Client: A histidine in a target loop lies beside my binder's first helix. The target is an SRPBCC domain-containing protein from Parvularcula, and the design is a 63-residue minibinder.

Target: MQRSILTSTLALTALGIASAEVVTASDTGFKLKHEAVSPLAPDALWERLMEPSEWWDGAHSYSGDAANLSMEDSAGSYWREDWEGGSVIHGQILTVMKGKQLVLSAPFGPLHATGAECIWTIILAPAEGGGTKISSTHTVAGSEGTGLQELAGPVDFVMGNGIMRLAEAP

Starting binder: NEEKREQFKQDMLWQYFTLKPRAADDARSQRLLRRLAEFLEKIETTDDPAEVRREFFAVARRV

Here is the predicted structure of the unmutated complex.
Amino acid sequence: MQRSILTSTLALTALGIASAEVVTASDTGFKLKHEAVSPLAPDALWERLMEPSEWWDGAHSYSGDAANLSMEDSAGSYWREDWEGGSVIHGQILTVMKGKQLVLSAPFGPLHATGAECIWTIILAPAEGGGTKISSTHTVAGSEGTGLQELAGPVDFVMGNGIMRLAEAP
Amino acid sequence: NEEKREQFKQDMLWQYFTLKPRAADDARSQRLLRRLAEFLEKIETTDDPAEVRREFFAVARRV
């Protein structure tokens, strides 16, 4: 029996349960799924979600400093990073259902230069005990030869880490 | 432990694949990318994954 390295990204904190899964991966795309439970109520977790500077790991940013990340709560706006050396649009918001659903076109990190279509969907739903269940999916599709299969692992890890950090109470 | 090694490897892969398509097409940049790839192999077996990660990111900043 061989333990999947990708599934070992499941990290359990005292405050929540998280899981991560590469659902499919091929030359032309991959699908990822991450789930976690936060002790924060849906509206409070939504406010935290809209402030990526408070939960995104700065090691996975261009500037190295999460304080440079920002996002606005409306379709057509951006998850962006701005610093003295430059600026990046990490994603564009496609859907906002406040307290419930966020959808972005989000070619984060190594996906940025691939030309792949990258849709990130985050759904918040009430959980027992007053907390929130987070359901996150990534769907990535691109051309043959883009090397997307090699990217599924590192993207799964980084995005899963982000969801775990989002779920934690500040 | 083995979990930390995997985490470091994934951080390094993220960075490597972020840098590779944007690196300049000159001998210096390509040499730096090759050094990064060597660290990605070294992380698999090293007795000190944290040091390998630290060295990787020191080189990555030069790309």
């Amino acid at each position: 029996m061989q333990r999947s390295i990708l599934t070992s990204t499941l990290a359990l904190t005292a405050l929540g349960i998280a899981s991560a899964e590469v659902v499919t991966a091929s030359d032309t795309g991959f699908k990822l799924k991450h789930e976690a439970v936060s002790p924060l109520a849906p509206d409070a977790l939504w406010e935290r979600l809209m402030e990526p500077s408070e939960w995104w790991d700065g090691a996975h940013s261009y500037s190295g400093d999460a304080a440079n990340l920002s996002m606005e709560d409306s379709a057509g706006s951006y998850w962006r990073e701005d610093w003295e050396g430059g600026s990046v649009i990490h994603g564009q918001i496609l859907t906002v259902m406040k307290g419930k659903q966020l959808v972005l076109s989000a070619p984060f990190g190594p996906l940025h230069a691939t030309g792949a279509e990258c849709i990130w969907t985050i759904i918040l739903a009430p959980a027992e005990g007053g907390g929130t269940k987070i359901s996150s999916t990534h769907t990535v599709a691109g051309s043959e030869g883009t090397g997307l299969q090699e990217l599924a692992g590192p993207v799964d890890f980084v995005m899963g880490n982000g969801i775990m950090r989002l779920a934690e109470a500040p | 432990n083995e979990e930390k090694r995997e985490q470091f490897k994934q951080d390094m892969l993220w960075q490597y694949f972020t840098l590779k398509p944007r690196a300049a097409d000159d001998a210096r940049s390509q040499r730096l990318l090759r050094r990064l790839a060597e660290f990605l192999e070294k992380i698999e077996t090293t007795d000190d994954p944290a040091e390998v990660r630290r060295e990787f990111f020191a080189v990555a900043r030069r790309v």

Consultant: That is the target's His60, in a site made of loops and a helical stretch. All structures and binding effects here are computed, not measured, and may be mistaken.

Client: Binder Glu6 has no steady contact, while Phe17 rests on the target's Pro110, Glu150 and Leu151. Would E6M+F17R leave binding unaffected?

Consultant: No, predicted binding drops sharply, and the variant cannot be placed reliably. Arginine probably suits that largely nonpolar patch poorly, though Met6 may contribute.

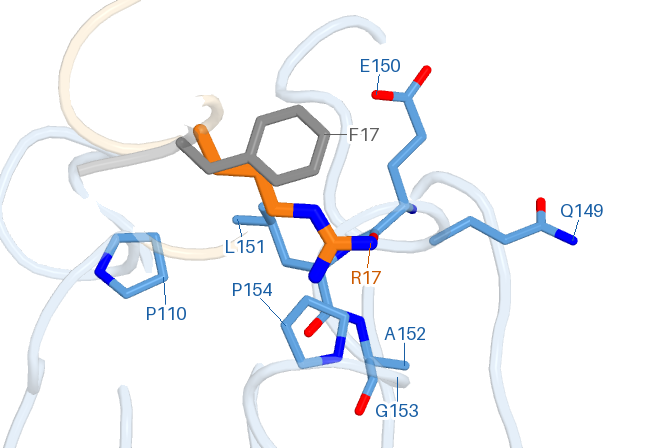
F17R overlaid on the earlier pose near target Pro110 and Leu151, with the old side chain gray, the new orange and the target blue. In every panel, a dashed line is a polar contact in that particular model; only those that persist from model to model count as bonds in the text.

Client: Binder Trp14 touches the target's His60, Phe108, Gly109, Pro110, Pro154, Val155 and Val158. With E6Y+W14R, do we lose affinity?

Consultant: Yes, predicted affinity falls steeply, with no dependable binding arrangement. Burying a charge in that greasy pocket is the likely cost, although Tyr6 arrives with it.

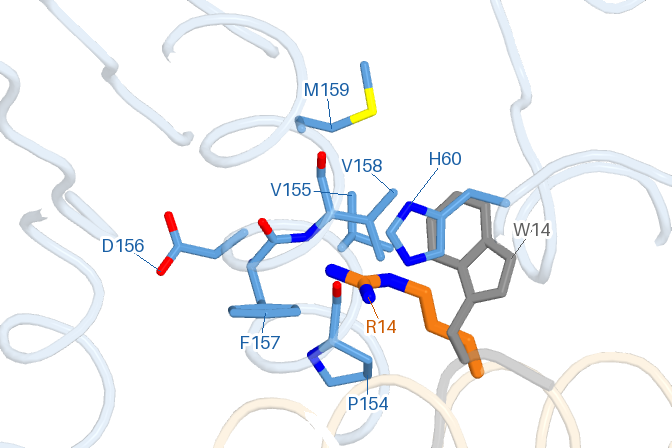
W14R overlaid on the earlier pose near target His60, Val155 and Val158.

Client: Binder Gln15 makes no lasting contact. Should Q15I bind worse than the running best?

Consultant: Yes, it is predicted to be worse. Ile15 only grazes the target's Ala59, which doesn't explain the loss.

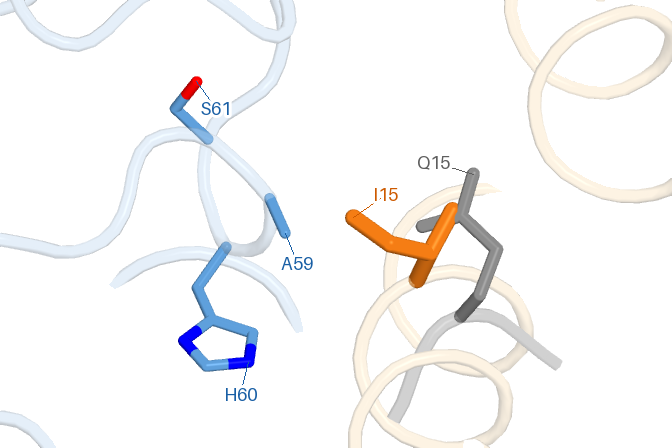
Q15I beside target Ala59, His60 and Ser61.

Client: Binder Glu3 also lacks a steady partner. Would E3L be an upgrade?

Consultant: No, the prediction is a wash. Leucine finds no partner either, so we keep the starting design.

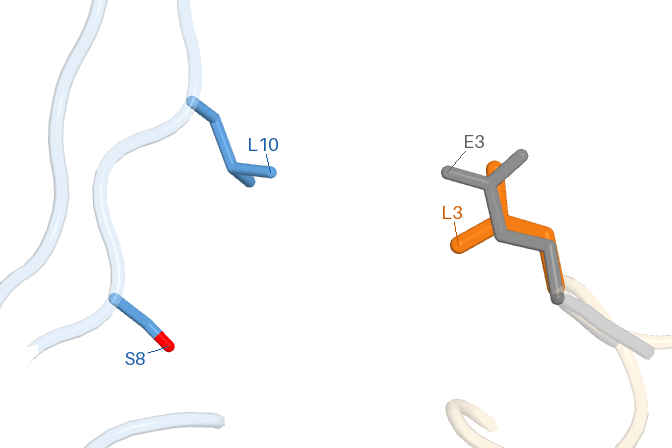
E3L with target Ser8 and Leu10.

Client: Binder Asp11 hydrogen-bonds to the target's His60. What's the likely effect of D11S?

Consultant: A predicted gain, making this the running best. Ser11 keeps the bond and nestles against His60 and target Phe157. The binder shifts, bringing its Gln10 onto target Pro154. A smaller, uncharged side chain may allow a closer fit.

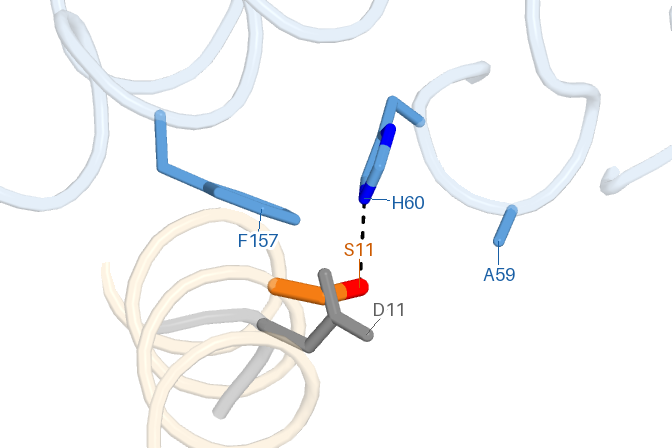
D11S among target Ala59, His60 and Phe157.

Client: Binder Trp14 now also reaches target Met159, while binder Arg28 has no steady contact. Would W14Y+R28E leave binding unchanged?

Consultant: No, computed binding rises, and both mutations carry forward. Tyr14 gives up the target's Phe108 and Met159 but keeps the other contacts and hydrogen-bonds to Gly109's backbone. Binder Gln15 gains a bond to the backbone of target Ser61. A ring with a polar tip plausibly suits this pocket, but Glu28, though it makes no contact, could share the credit.

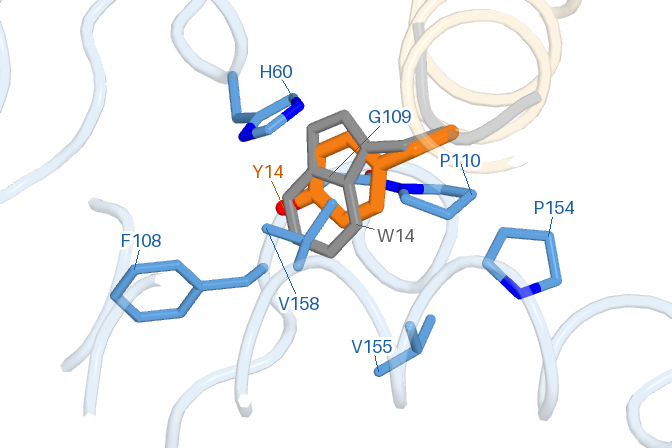
W14Y among target His60, Gly109, Pro110 and Val155.

Client: Binder Gln7 leans on target Phe157, and Tyr14 occupies that pocket. Does Q7V+Y14V cost affinity?

Consultant: Yes, modelled affinity falls. Val7 touches target His60 and Phe157, but Val14 retains only Pro110, Pro154 and Val155. The binder shifts, gaining contacts with target Ala59 and Phe157 while losing others, including the Ser61 bond. Valine is probably too short to fill the pocket.

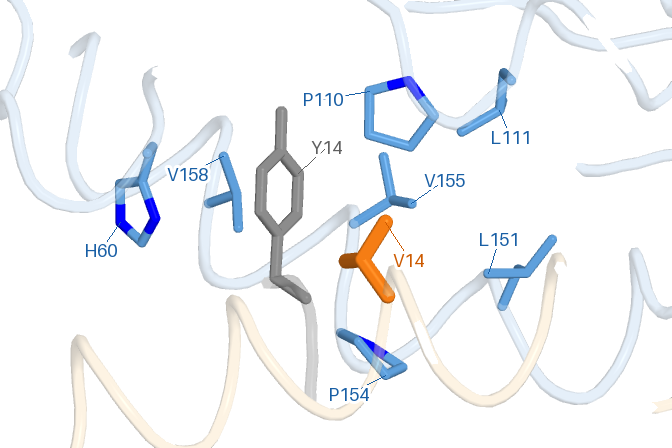
Y14V near target Pro110, Pro154 and Val155.

Client: Binder Thr18 meets target Tyr62 and Gly109, and Phe57, in the binder's third helix, meets target Ala59. Should T18I+F57M bind worse than the running best?

Consultant: Yes, far worse in the prediction. Ile18 adds target Pro110, but Met57 only brushes Ala59, and binder Arg22 loses its contact with Tyr62. Crowding at position 18 or loss of the ring at 57 could be responsible.

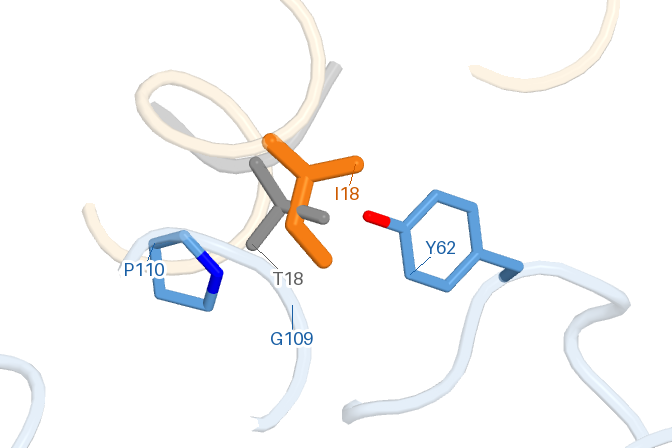
T18I beside target Tyr62, Gly109 and Pro110.

Client: Binder Tyr14 is in its pocket, and Arg22 lies against target Tyr62. Would swapping in Y14D+R22F be an upgrade?

Consultant: No, a large predicted downgrade, leaving the binder's placement uncertain. Aspartate would put a short, charged group in nonpolar surroundings, a likely penalty, though Phe22's share is unknown.

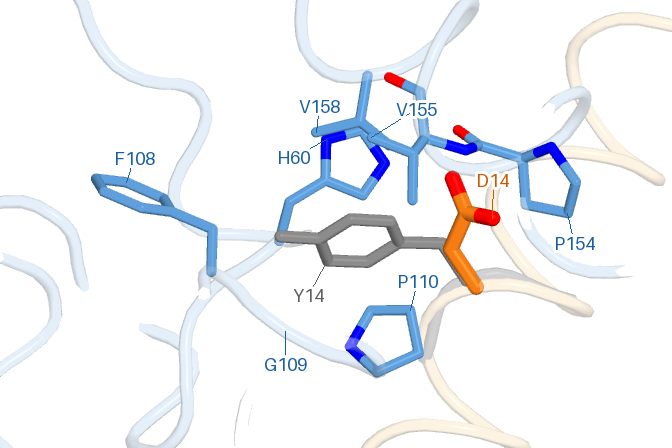
Y14D overlaid on the earlier pose near target Pro110, Val155 and Val158.

Client: Binder Pro21 touches target Ala113. What should I expect from P21Q?

Consultant: No real change in predicted binding. Gln21 moves onto target Pro110 and hydrogen-bonds to its backbone, perhaps just trading one modest contact for another. Proline stays.

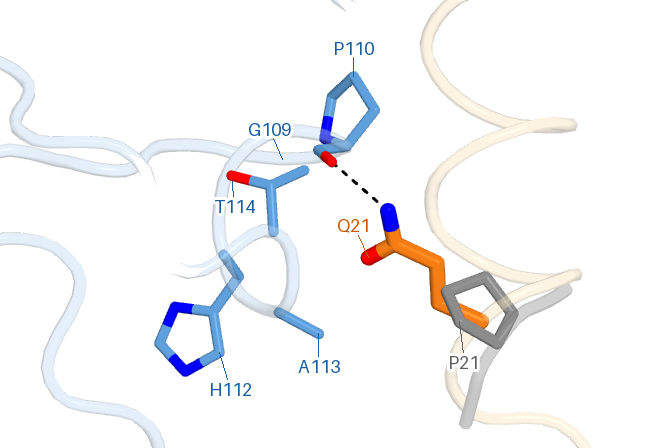
P21Q near target Pro110 and Ala113.

Client: Ala50, in the binder's third helix, has no steady target contact. Is binding unaffected by A50E?

Consultant: Essentially, according to the prediction. Glutamate doesn't engage the target either, and the running best stands.

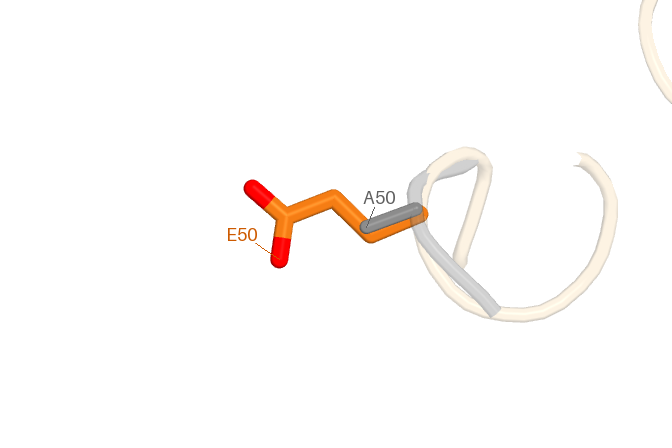
A50E, with no target residue close enough to draw.

Client: Binder Gln15 now bonds to target Ser61's backbone, while Ala50 remains out of contact. With Q15I+A50E, do we lose affinity?

Consultant: No, we are predicted to gain it, and this becomes the running best. Ile15 gives up the bond and skims target Ala59, His60 and Ser61, while Glu50 touches nothing. These contacts don't explain the gain. A50E alone is neutral and Q15I hurts the starting design, so isoleucine's effect seems to depend on the other mutations present.

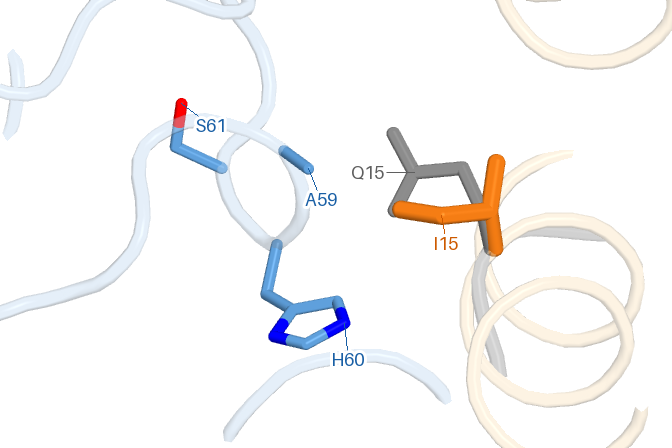
Q15I alongside target Ala59, His60 and Ser61.

Client: Binder Gln7 rests on target Phe157, and binder Lys42 has no regular partner. Should Q7E+K42E bind worse than the running best?

Consultant: No, about the same is expected, so neither is adopted. Glu7 still lies on Phe157, presumably through the carbon stem it shares with glutamine, and Glu42 stays clear.

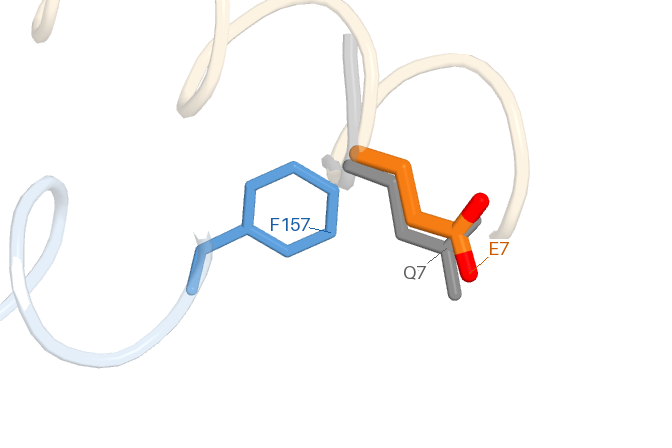
Q7E beside target Phe157.

Client: Binder Pro21 still meets target Ala113, while binder Ala37 makes no steady contact. Is P21Q+A37E an upgrade?

Consultant: No, it computes as roughly even, and we keep neither. Gln21 touches Ala113 and Pro110, bonding to the latter's backbone, and Glu37 contacts nothing. That bond may merely replace one to water.

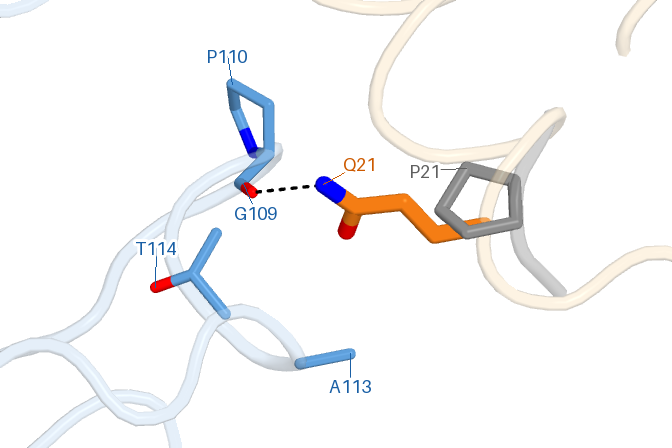
P21Q with target Gly109, Pro110 and Ala113.

Client: Ala24 sits in a binder loop without a steady target partner. What is A24P likely to do?

Consultant: Predicted binding stays about level. Pro24 makes no contact either, and the loop apparently tolerates it. We keep alanine.

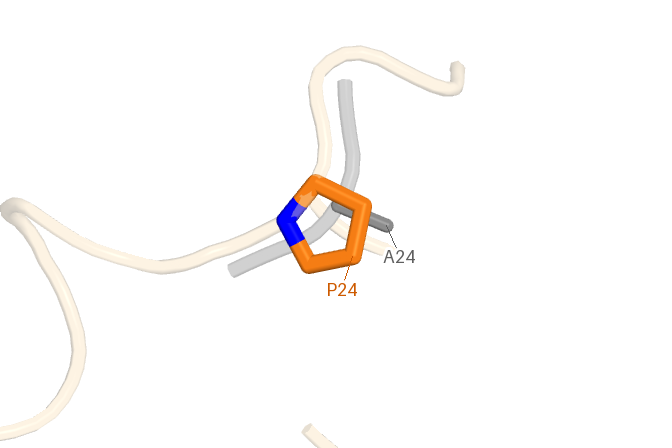
A24P, with no target residue within drawing range.

Client: Binder Leu13 covers target Pro154, beside Tyr14 in the pocket. Would L13R+Y14Q leave binding intact?

Consultant: No, predicted binding drops heavily, and no trustworthy complex emerges. Both mutations put polar groups against nonpolar surface, so either could be responsible.

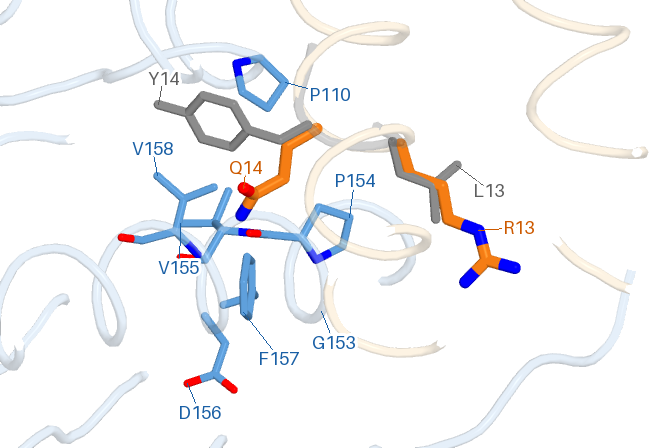
L13R and Y14Q overlaid on the earlier pose near target Pro110, Pro154 and Val158.

Client: Which design is best overall?

Consultant: The one carrying D11S+W14Y+Q15I+R28E+A50E. It is predicted to bind far better than the start, with a confidently modelled interface.

Final binder: NEEKREQFKQSMLYIYFTLKPRAADDAESQRLLRRLAEFLEKIETTDDPEEVRREFFAVARRV

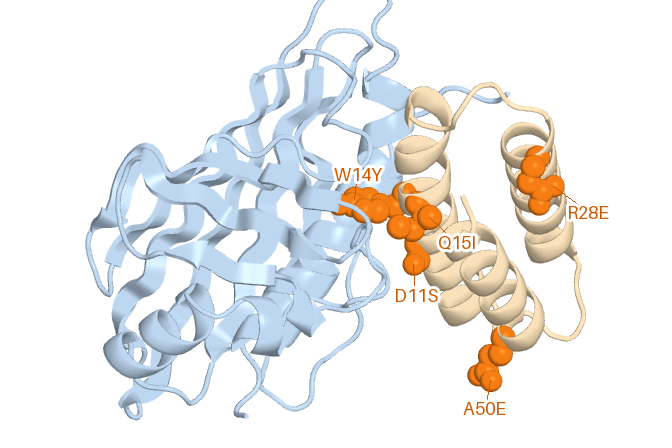
The final complex, with the target pale blue, the binder pale orange and side chains that differ from the start as orange spheres.

Client: So what does this target want from a binder?

Consultant: The predictions favor a helix with an aromatic residue at position 14, between the target's Pro110, Pro154, Val155 and Val158. The best design uses tyrosine, which also bonds to Gly109's backbone. At binder position 11, small, neutral serine is favored over aspartate for engaging target His60 and Phe157.

Around that core, they favor keeping the binder's nonpolar Leu13 on target Pro154 and Phe17 on Pro110 and Leu151, with Thr18 and Arg22 at target Tyr62 and Phe57 at Ala59. That evidence comes from paired mutations, so individual contributions are uncertain. Binder position 7 tolerates glutamine or glutamate, position 21 takes proline or glutamine, and isoleucine at 15 depends on context.

Avoid trading the ring at 14 for a small or charged side chain, or for glutamine, and avoid arginine at 13 or 17. Every variant doing so is predicted to bind worse, though each also carries a second mutation.